# Reading the interface of a minibinder against a Motiliproteus type III effector

The target is a type III effector from Motiliproteus, possibly a single domain of it.

Target sequence: MQVEQLLERARALEPIQFSELMDVIEQYYEFTPTAFRNGELSNSEDQNQGSCKLLAFALQHQLSVEQTLNLFGDYYHQEVLGDPQGSAHGNIRAFMRSGWEGVSFAAEPLRLRA

The starting design is a helical minibinder of 87 residues: GPPMSRSEARRRAREYIAEARRDPIFMGFIRYALVEMGRNGEGRSLAREILEELERGTLSPEARERLEEVLAEEFREMARRRARRRR

The predicted pose of the binder on its target:
């Protein structure tokens, strides 16, 4: 799937699986493991790097909070929304609480391939 | 897990509606379910109206009943998708 096709689906809040995004990122971007803050969570460059990729991709393409959450696919729709008092997927839950204001990266995680 | 009954889905819908203004995860499920309703044509303006009323705390009895139906169907669909997952 092309980056533009994925973005069209994301902006329309159409179903997307997390693995579809990871495949697009692997194909079209260079990723550098990067520490990042998300609300009250601090993530090292060895932790939660799937969330790092997703949040960096969404920030680069100026997606809304809701459009960004949609990229988590069933981790968001099933495992978070269906279990509001659970603790699984801490970065999804933190992003829902703090939004873009709580997100910062120690460096540039994603660069589009030449 | 097993399919969710209609009565259990309605109970969960009422819980989510009661919690929505206090907790972004409960509200997030409601927004998700209303987006799905809006994909079905005429539901888009109704979904927007329901969400506005909920956010203001002014949900009419008719809007509440409709929202309970929408959420209950989404809970049952979610349970059906989980039942189809391989483990």
């Amino acid at each position: 799937m092309q980056v533009e096709q994925l973005l069209e689906r994301a902006r329309a809040l159409e179903p997307i699986q997390f693995s579809e995004l990871m495949d697009v990122i692997e194909q079209y971007y260079e990723f550098t493991p990067t520490a990042f803050r998300n609300g009250e969570l601090s993530n090292s460059e060895d932790q939660n790097q799937g969330s790092c990729k997703l949040l960096a991709f969404a920030l680069q393409h100026q997606l809304s909070v809701e459009q960004t959450l949609n990229l988590f696919g069933d981790y968001y729709h099933q495992e978070v929304l269906g279990d509001p008092q659970g603790s699984a997927h801490g970065n999804i839950r933190a992003f829902m609480r703090s939004g873009w204001e709580g997100v910062s990266f120690a460096a540039e995680p994603l660069r589009l391939r030449a | 897990g097993p399919p969710m009954s209609r009565s259990e889905a309605r109970r969960r819908a009422r819980e989510y509606i009661a919690e929505a203004r206090r907790d972004p995860i409960f509200m997030g499920f409601i927004r998700y379910a209303l987006v799905e309703m809006g994909r079905n044509g005429e539901g888009r303006s109704l979904a927007r109206e329901i969400l506005e009323e909920l956010e203001r705390g002014t949900l009419s009895p008719e809007a509440r009943e409709r929202l309970e139906e929408v959420l209950a169907e989404e809970f049952r669909e979610m349970a059906r998708r989980r039942a189809r997952r391989r483990r």

The site spans the target's stretch from Asp74 to Gln85, which passes from helix into loop, along with nearby residues such as Leu13 and Met96. All structures and binding outcomes here are computational estimates, and none has been measured. Each design is compared with the working design, the best so far.

## 1. Y32N

Binder Tyr32, on helix 2, rests against target His77 and Leu81. What happens with a small amide there?

Result: Computed binding goes down. Asn32 hydrogen-bonds to His77 and still touches Leu81, but this probably cannot replace the ring's broad packing surface.

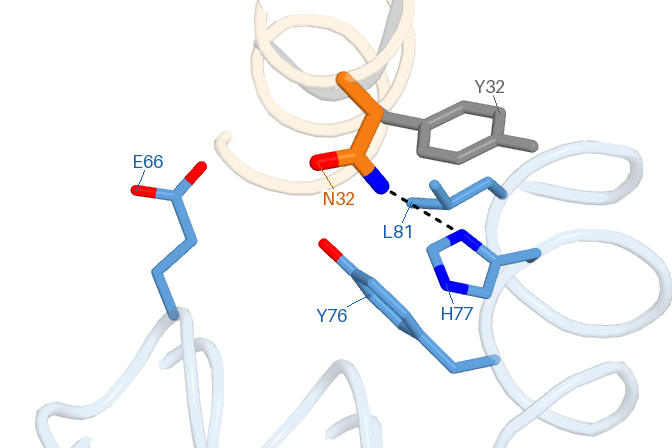
Y32N beside target Glu66, Tyr76, His77 and Leu81, with the old side chain gray, the new one orange and the target's residues blue. In every panel, a dashed line is a polar contact in that particular model; the text follows the consensus of the predictions, so the two can differ.

## 2. I25L

Binder Ile25, on helix 2, nestles among target Val80, Leu81, Pro84, Arg93 and Met96. How does its isomer fare?

Result: Computed binding drops sharply, and no reliable pose emerges. Leucine branches one carbon farther out, so this hollow probably selects for shape as well as hydrophobicity.

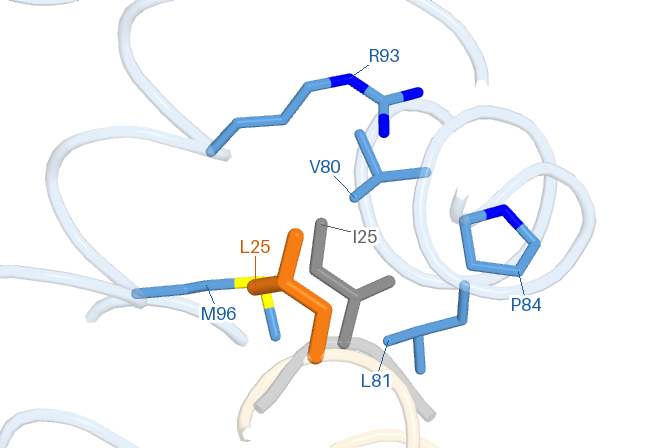
I25L laid onto the earlier pose, with target Val80, Leu81, Pro84, Arg93 and Met96.

## 3. R81K

Binder Arg81, on helix 4, forms a salt bridge with target Asp74. Does the kind of positive group matter?

Result: The substitution is predicted to be neutral. Lysine makes the same bridge, so either charge seems to serve. The working design keeps Arg81.

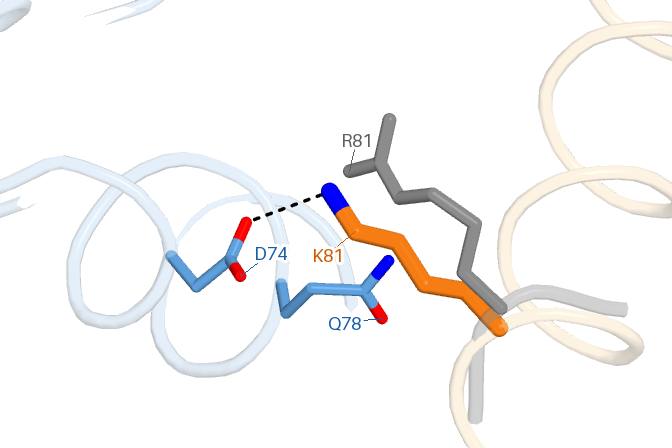
R81K near target Asp74 and Gln78.

## 4. I25A

Binder Ile25 fills the hollow around target Val80, Leu81 and Pro84. What if it shrinks to a methyl group?

Result: This is predicted to be strongly deleterious, and the binder's placement becomes uncertain. Alanine presumably leaves the hollow unfilled.

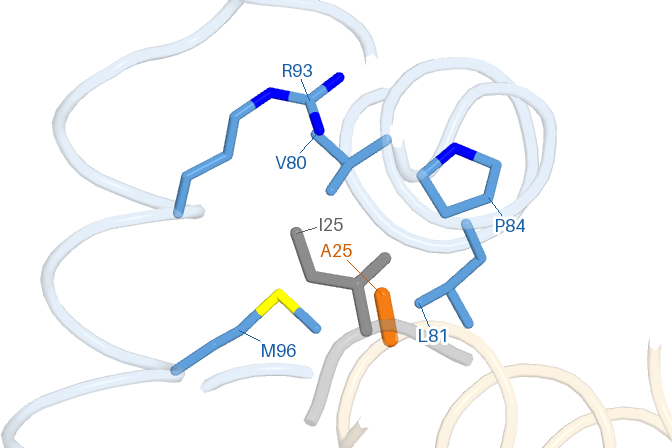
I25A with target Val80, Leu81, Pro84, Arg93 and Met96.

## 5. G28E

Binder Gly28, on helix 2, only grazes target Tyr76, Leu81 and Met96. What does adding a side chain do?

Result: Computed binding falls. Glu28 reaches Leu81 and contacts appear elsewhere, but binder Ile25 loses target Val80 and Arg93, and binder Tyr32 loses Leu81. The charged side chain may crowd a largely nonpolar junction.

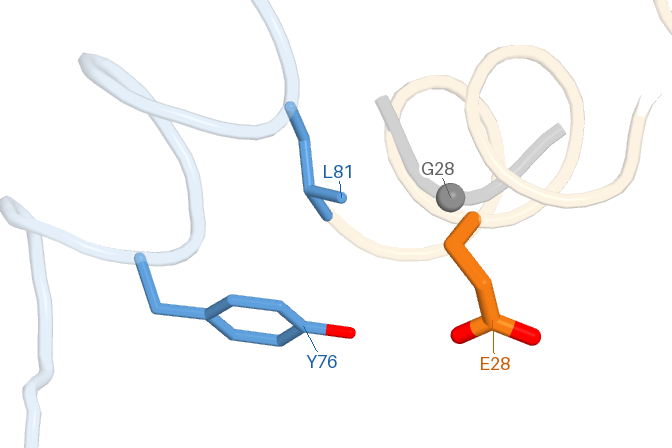
G28E near target Tyr76 and Leu81, with the old binder laid onto the new pose.

## 6. F26Y

Binder Phe26, on helix 2, lies against target Pro84. What follows from adding a hydroxyl?

Result: Computed binding goes up, and F26Y enters the working design. The ring stays on Pro84 and gains a hydrogen bond to target Gln85. That apparently outweighs losses on helix 4, where binder Arg81 releases target Asp74 and binder Arg82 releases target Gln78.

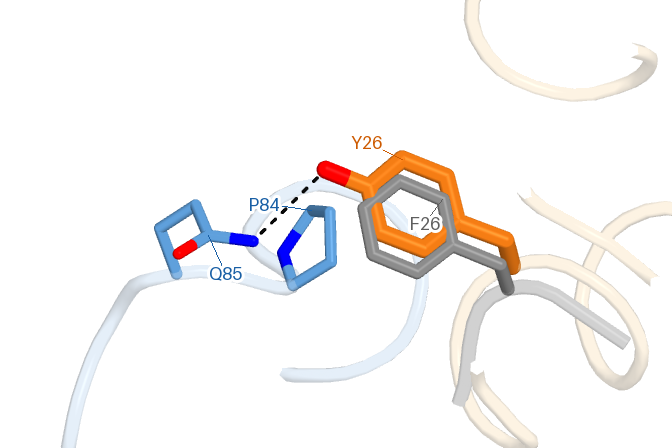
F26Y beside target Pro84 and Gln85.

## 7. I25L

With Tyr26 next door, binder Ile25 touches target Val80, Leu81, Pro84 and Met96. How does leucine behave in this setting?

Result: Again it is predicted to be strongly deleterious, with no dependable pose. The apparent need for isoleucine's shape persists.

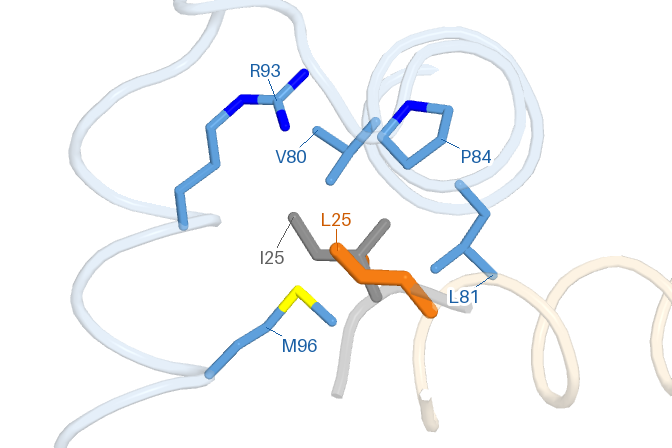
I25L with target Val80, Leu81, Pro84, Arg93 and Met96.

## 8. F29W

Binder Phe29, on helix 2, presses on target Leu81. What does a larger ring bring?

Result: Computed binding falls steeply. Trp29 still meets Leu81, and binder Arg31 picks up target Glu66. These contacts do not explain the drop, though the indole may be too bulky.

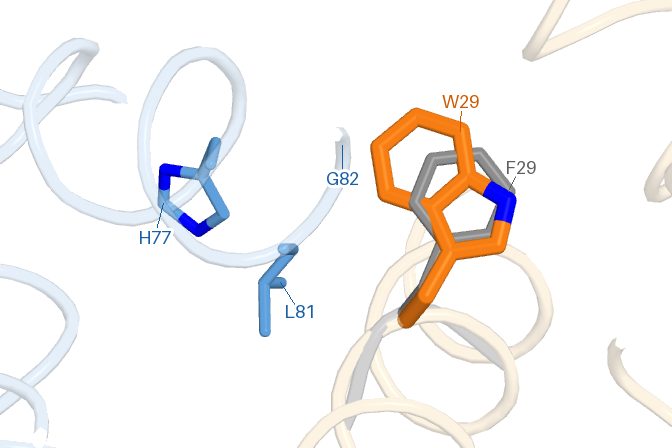
F29W near target His77, Leu81 and Gly82.

## 9. Y16I

Binder Tyr16, on helix 1, hydrogen-bonds to the backbone of target Leu81 and leans on Pro84. How does an aliphatic side chain compare?

Result: The substitution is predicted to be highly deleterious. Ile16 touches Pro84 and Gln85 but cannot make the hydrogen bond. Despite new contacts elsewhere, binder Arg12 loses target Gly82, and binder Ile25 loses target Val80 and Leu81. Tyrosine probably holds these neighbors in register.

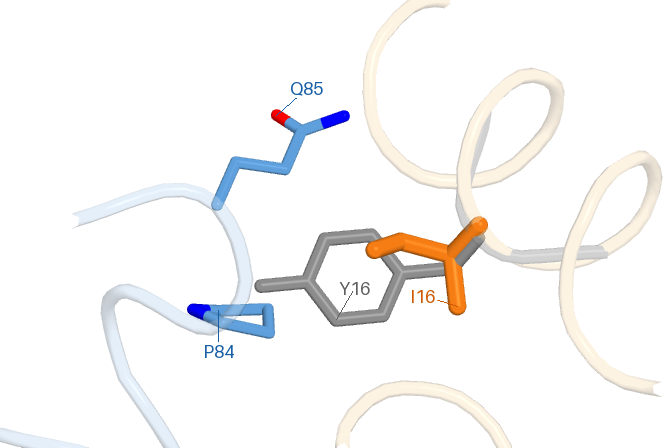
Y16I near target Pro84 and Gln85, with the old binder laid onto the new pose.

## 10. M78N

Binder Met78, on helix 4, lies along target Gln78. What about a shorter, polar residue?

Result: Computed binding goes far down. Asn78 keeps that contact, but binder Tyr32 and Val35 lose target Leu81 and Leu13, respectively. Asparagine's short reach and low helix propensity may unsettle the binder's packing.

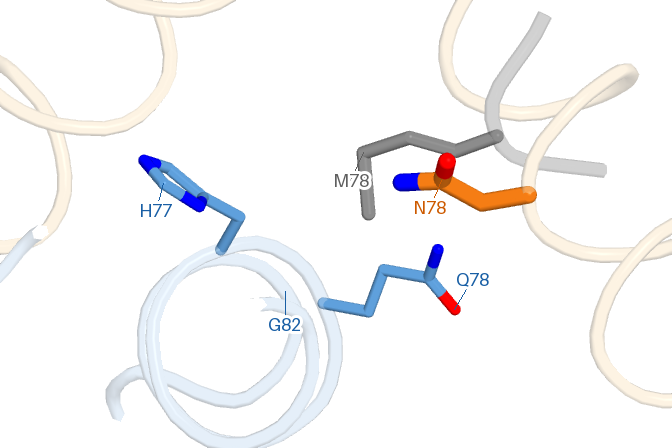
M78N near target His77, Gln78 and Gly82.

## 11. V35L

Binder Val35, on helix 2, touches target Leu13. What does an extra carbon do?

Result: It is predicted to be beneficial, so V35L joins F26Y in the working design. Leu35 keeps the same partner, although binder Tyr32 slips off target Leu81. Leucine's longer reach and greater helix propensity are plausible reasons.

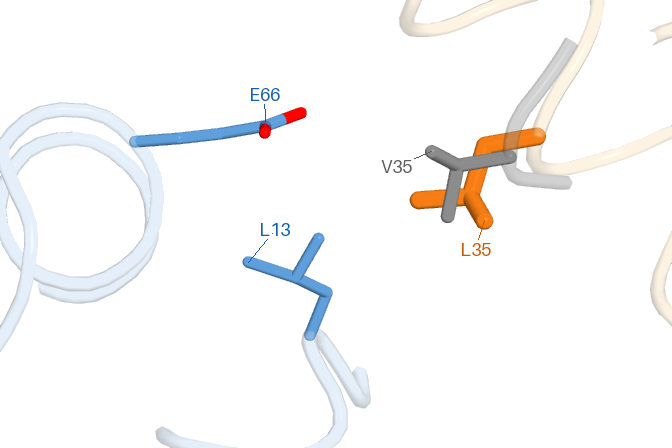
V35L near target Leu13 and Glu66.

## 12. F29R

Binder Phe29 contacts target Leu81. How does a long, charged side chain do here?

Result: Computed binding drops heavily. Arg29 still touches Leu81 but finds no salt bridge, so its charge probably sits uncompensated beside a nonpolar surface.

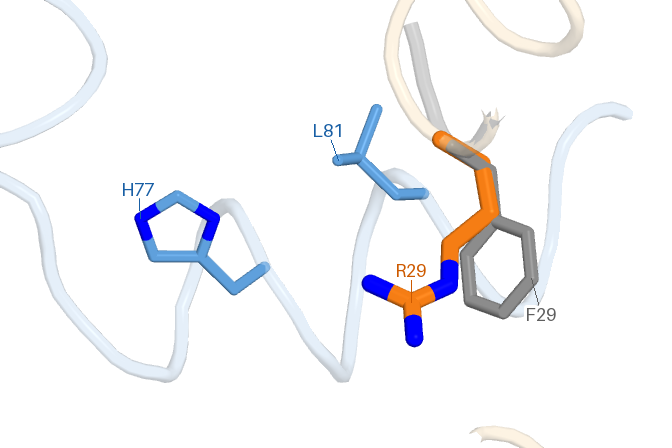
F29R beside target His77 and Leu81.

## 13. D23T

Binder Asp23, in the loop before helix 2, just brushes target Gln85. What happens with threonine?

Result: The substitution is predicted to be strongly deleterious. Thr23 has no lasting target contact. Some contacts form elsewhere, but binder Tyr26, Arg39 and Arg85 lose their bonds to target Gln85, Leu13 and Asp74, respectively. Aspartate may organize the loop that positions helix 2.

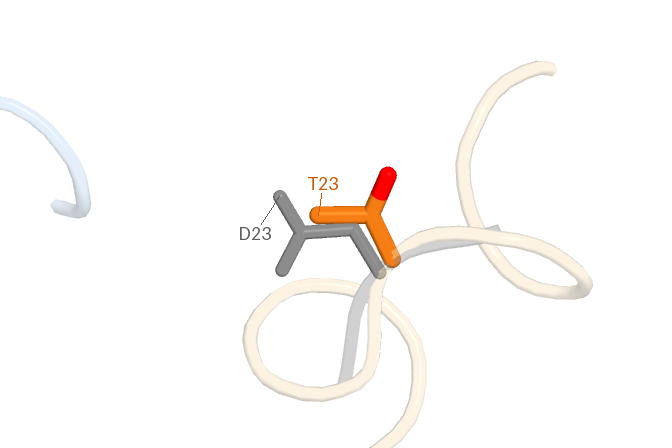
D23T, with the old binder laid onto the new pose and no target residue close enough to draw.

## 14. D23S

Binder Asp23 sits at the fringe of target Gln85. Does unbranched serine behave differently from threonine?

Result: Computed binding again falls a long way. Ser23 makes no stable target contact and the pose shifts, separating binder Tyr16, Ile25 and Tyr26 from target Pro84, Val80 and Gln85, respectively. Serine and threonine can both cap a helix, so the carboxylate itself probably matters.

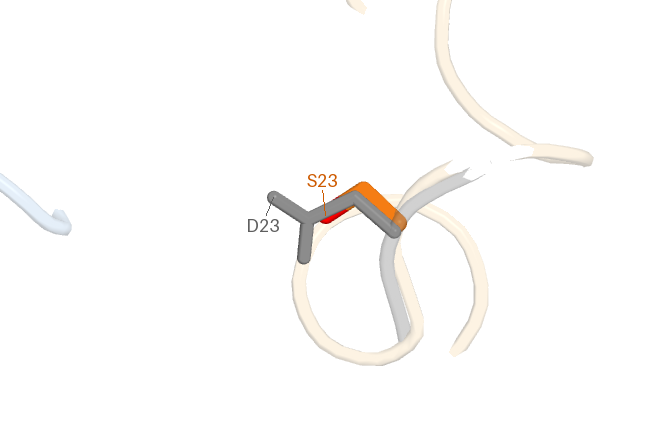
D23S, with the old binder laid onto the new pose and no target residue close enough to draw.

## 15. Y26V

Binder Tyr26 covers target Pro84 and hydrogen-bonds to Gln85. What does a compact hydrophobe do in its place?

Result: A large drop in computed binding follows, and the pose cannot be trusted. Phenylalanine supported a pose without any hydroxyl, so the missing ring is the likely cause.

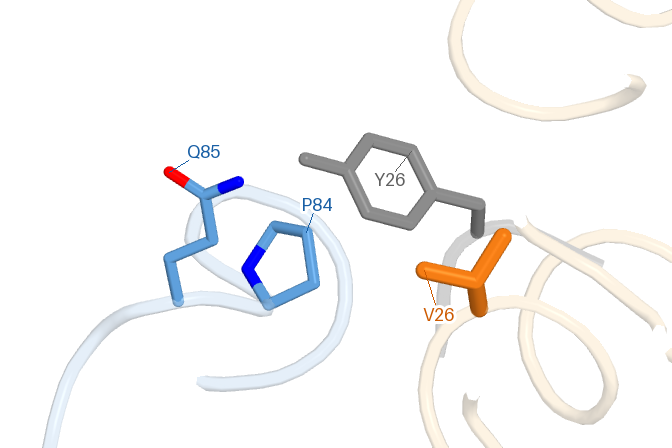
Y26V with target Pro84 and Gln85.

## 16. M78Q

Binder Met78 rests on target Gln78. How does an amide of similar length fare?

Result: Computed binding holds about level, and Met78 stays. The new glutamine keeps the contact and hydrogen-bonds to the backbone of target His77. Set beside asparagine, this suggests that length and helix propensity matter more than polarity.

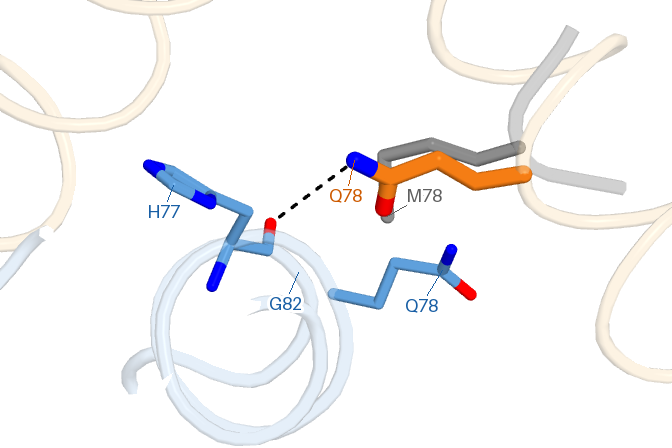
M78Q near target His77, Gln78 and Gly82.

## 17. F29Y

Binder Phe29 sits against target Leu81. What does a hydroxyl do on this ring?

Result: It is predicted to be deleterious. Tyr29 keeps Leu81 but, unlike Tyr26, gains no hydrogen bond to the target, so the hydroxyl probably adds bulk and polarity for no return.

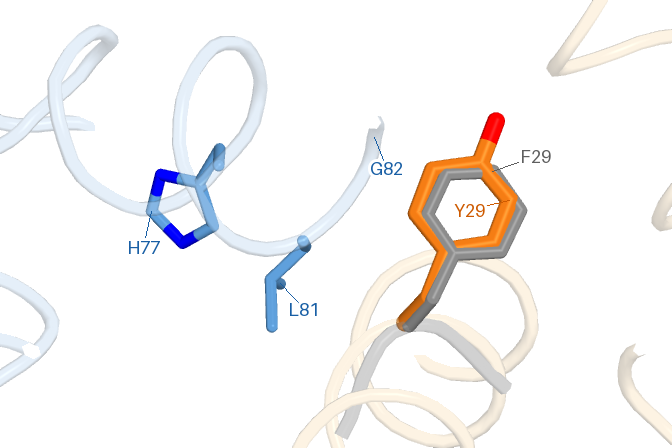
F29Y near target His77, Leu81 and Gly82.

## 18. R12F

Binder Arg12, on helix 1, hydrogen-bonds to the backbone of target Gly82. What if it becomes aromatic?

Result: Computed binding goes down. Phe12 makes no consistent target contact, although binder Met78 now reaches Gly82. The backbone carbonyl there likely needs a donor, which phenylalanine lacks.

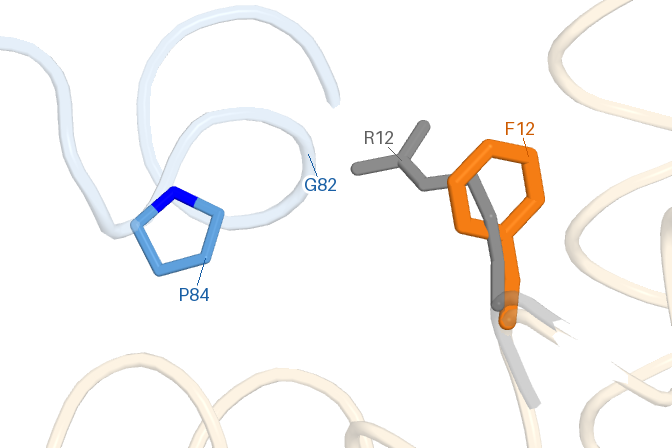
R12F near target Gly82 and Pro84.

## 19. F29M

Binder Phe29 meets target Leu81 with a rigid ring. How does a flexible thioether compare?

Result: Computed binding rises, and the working design takes on F29M. Met29 stays on Leu81 and binder Tyr32 regains it, while binder Arg85 loses a hydrogen bond to target Gln78. Taken with tryptophan, arginine and tyrosine, this suggests a tight, nonpolar space that suits a slimmer side chain.

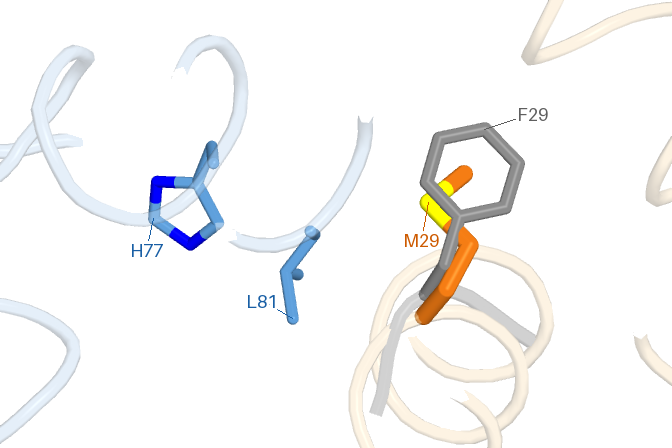
F29M beside target His77 and Leu81.

## What this target wants from a binder

The best design carries F26Y+F29M+V35L. Its computed binding is far above that of the start, and its interface is predicted with confidence.

Final sequence: GPPMSRSEARRRAREYIAEARRDPIYMGMIRYALLEMGRNGEGRSLAREILEELERGTLSPEARERLEEVLAEEFREMARRRARRRR

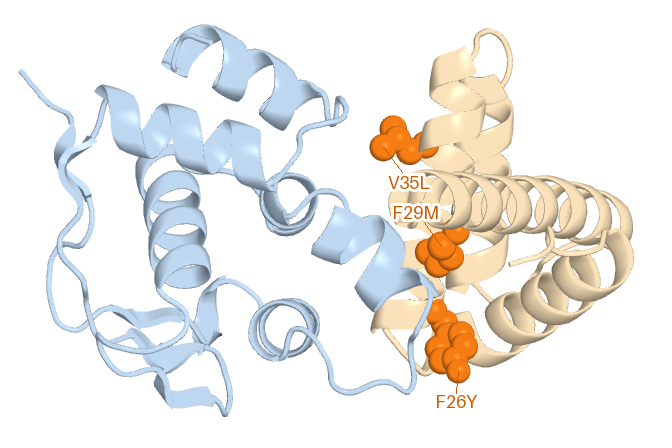
The whole final complex, with the target pale blue, the binder pale orange and the side chains that differ from the start as orange spheres.

The predictions favor a closely fitted nonpolar face on binder helix 2. Ile25 fills the hollow formed by target Val80, Leu81, Pro84 and Met96. Tyr26 supplies a ring for target Pro84 and a hydroxyl for Gln85. Slim Met29 and aromatic Tyr32 share target Leu81, with Tyr32 also covering His77, and Leu35 reaches target Leu13.

Around that face, they favor hydrogen-bond donors at binder Arg12 and Tyr16 for the backbone of target Gly82 and Leu81. Binder position 78 suits a long side chain, methionine or glutamine, and Asp23 is best retained despite its minimal contact. Binder Arg39 pairs with target Glu14 and binder Arg85 with target Asp74, though neither was tested by substitution.

In the binder, the predictions argue against reshaping or shrinking Ile25, removing the rings at 16, 26 or 32, putting glutamate at 28, adding bulk or polarity at 29, and shortening 78 to asparagine.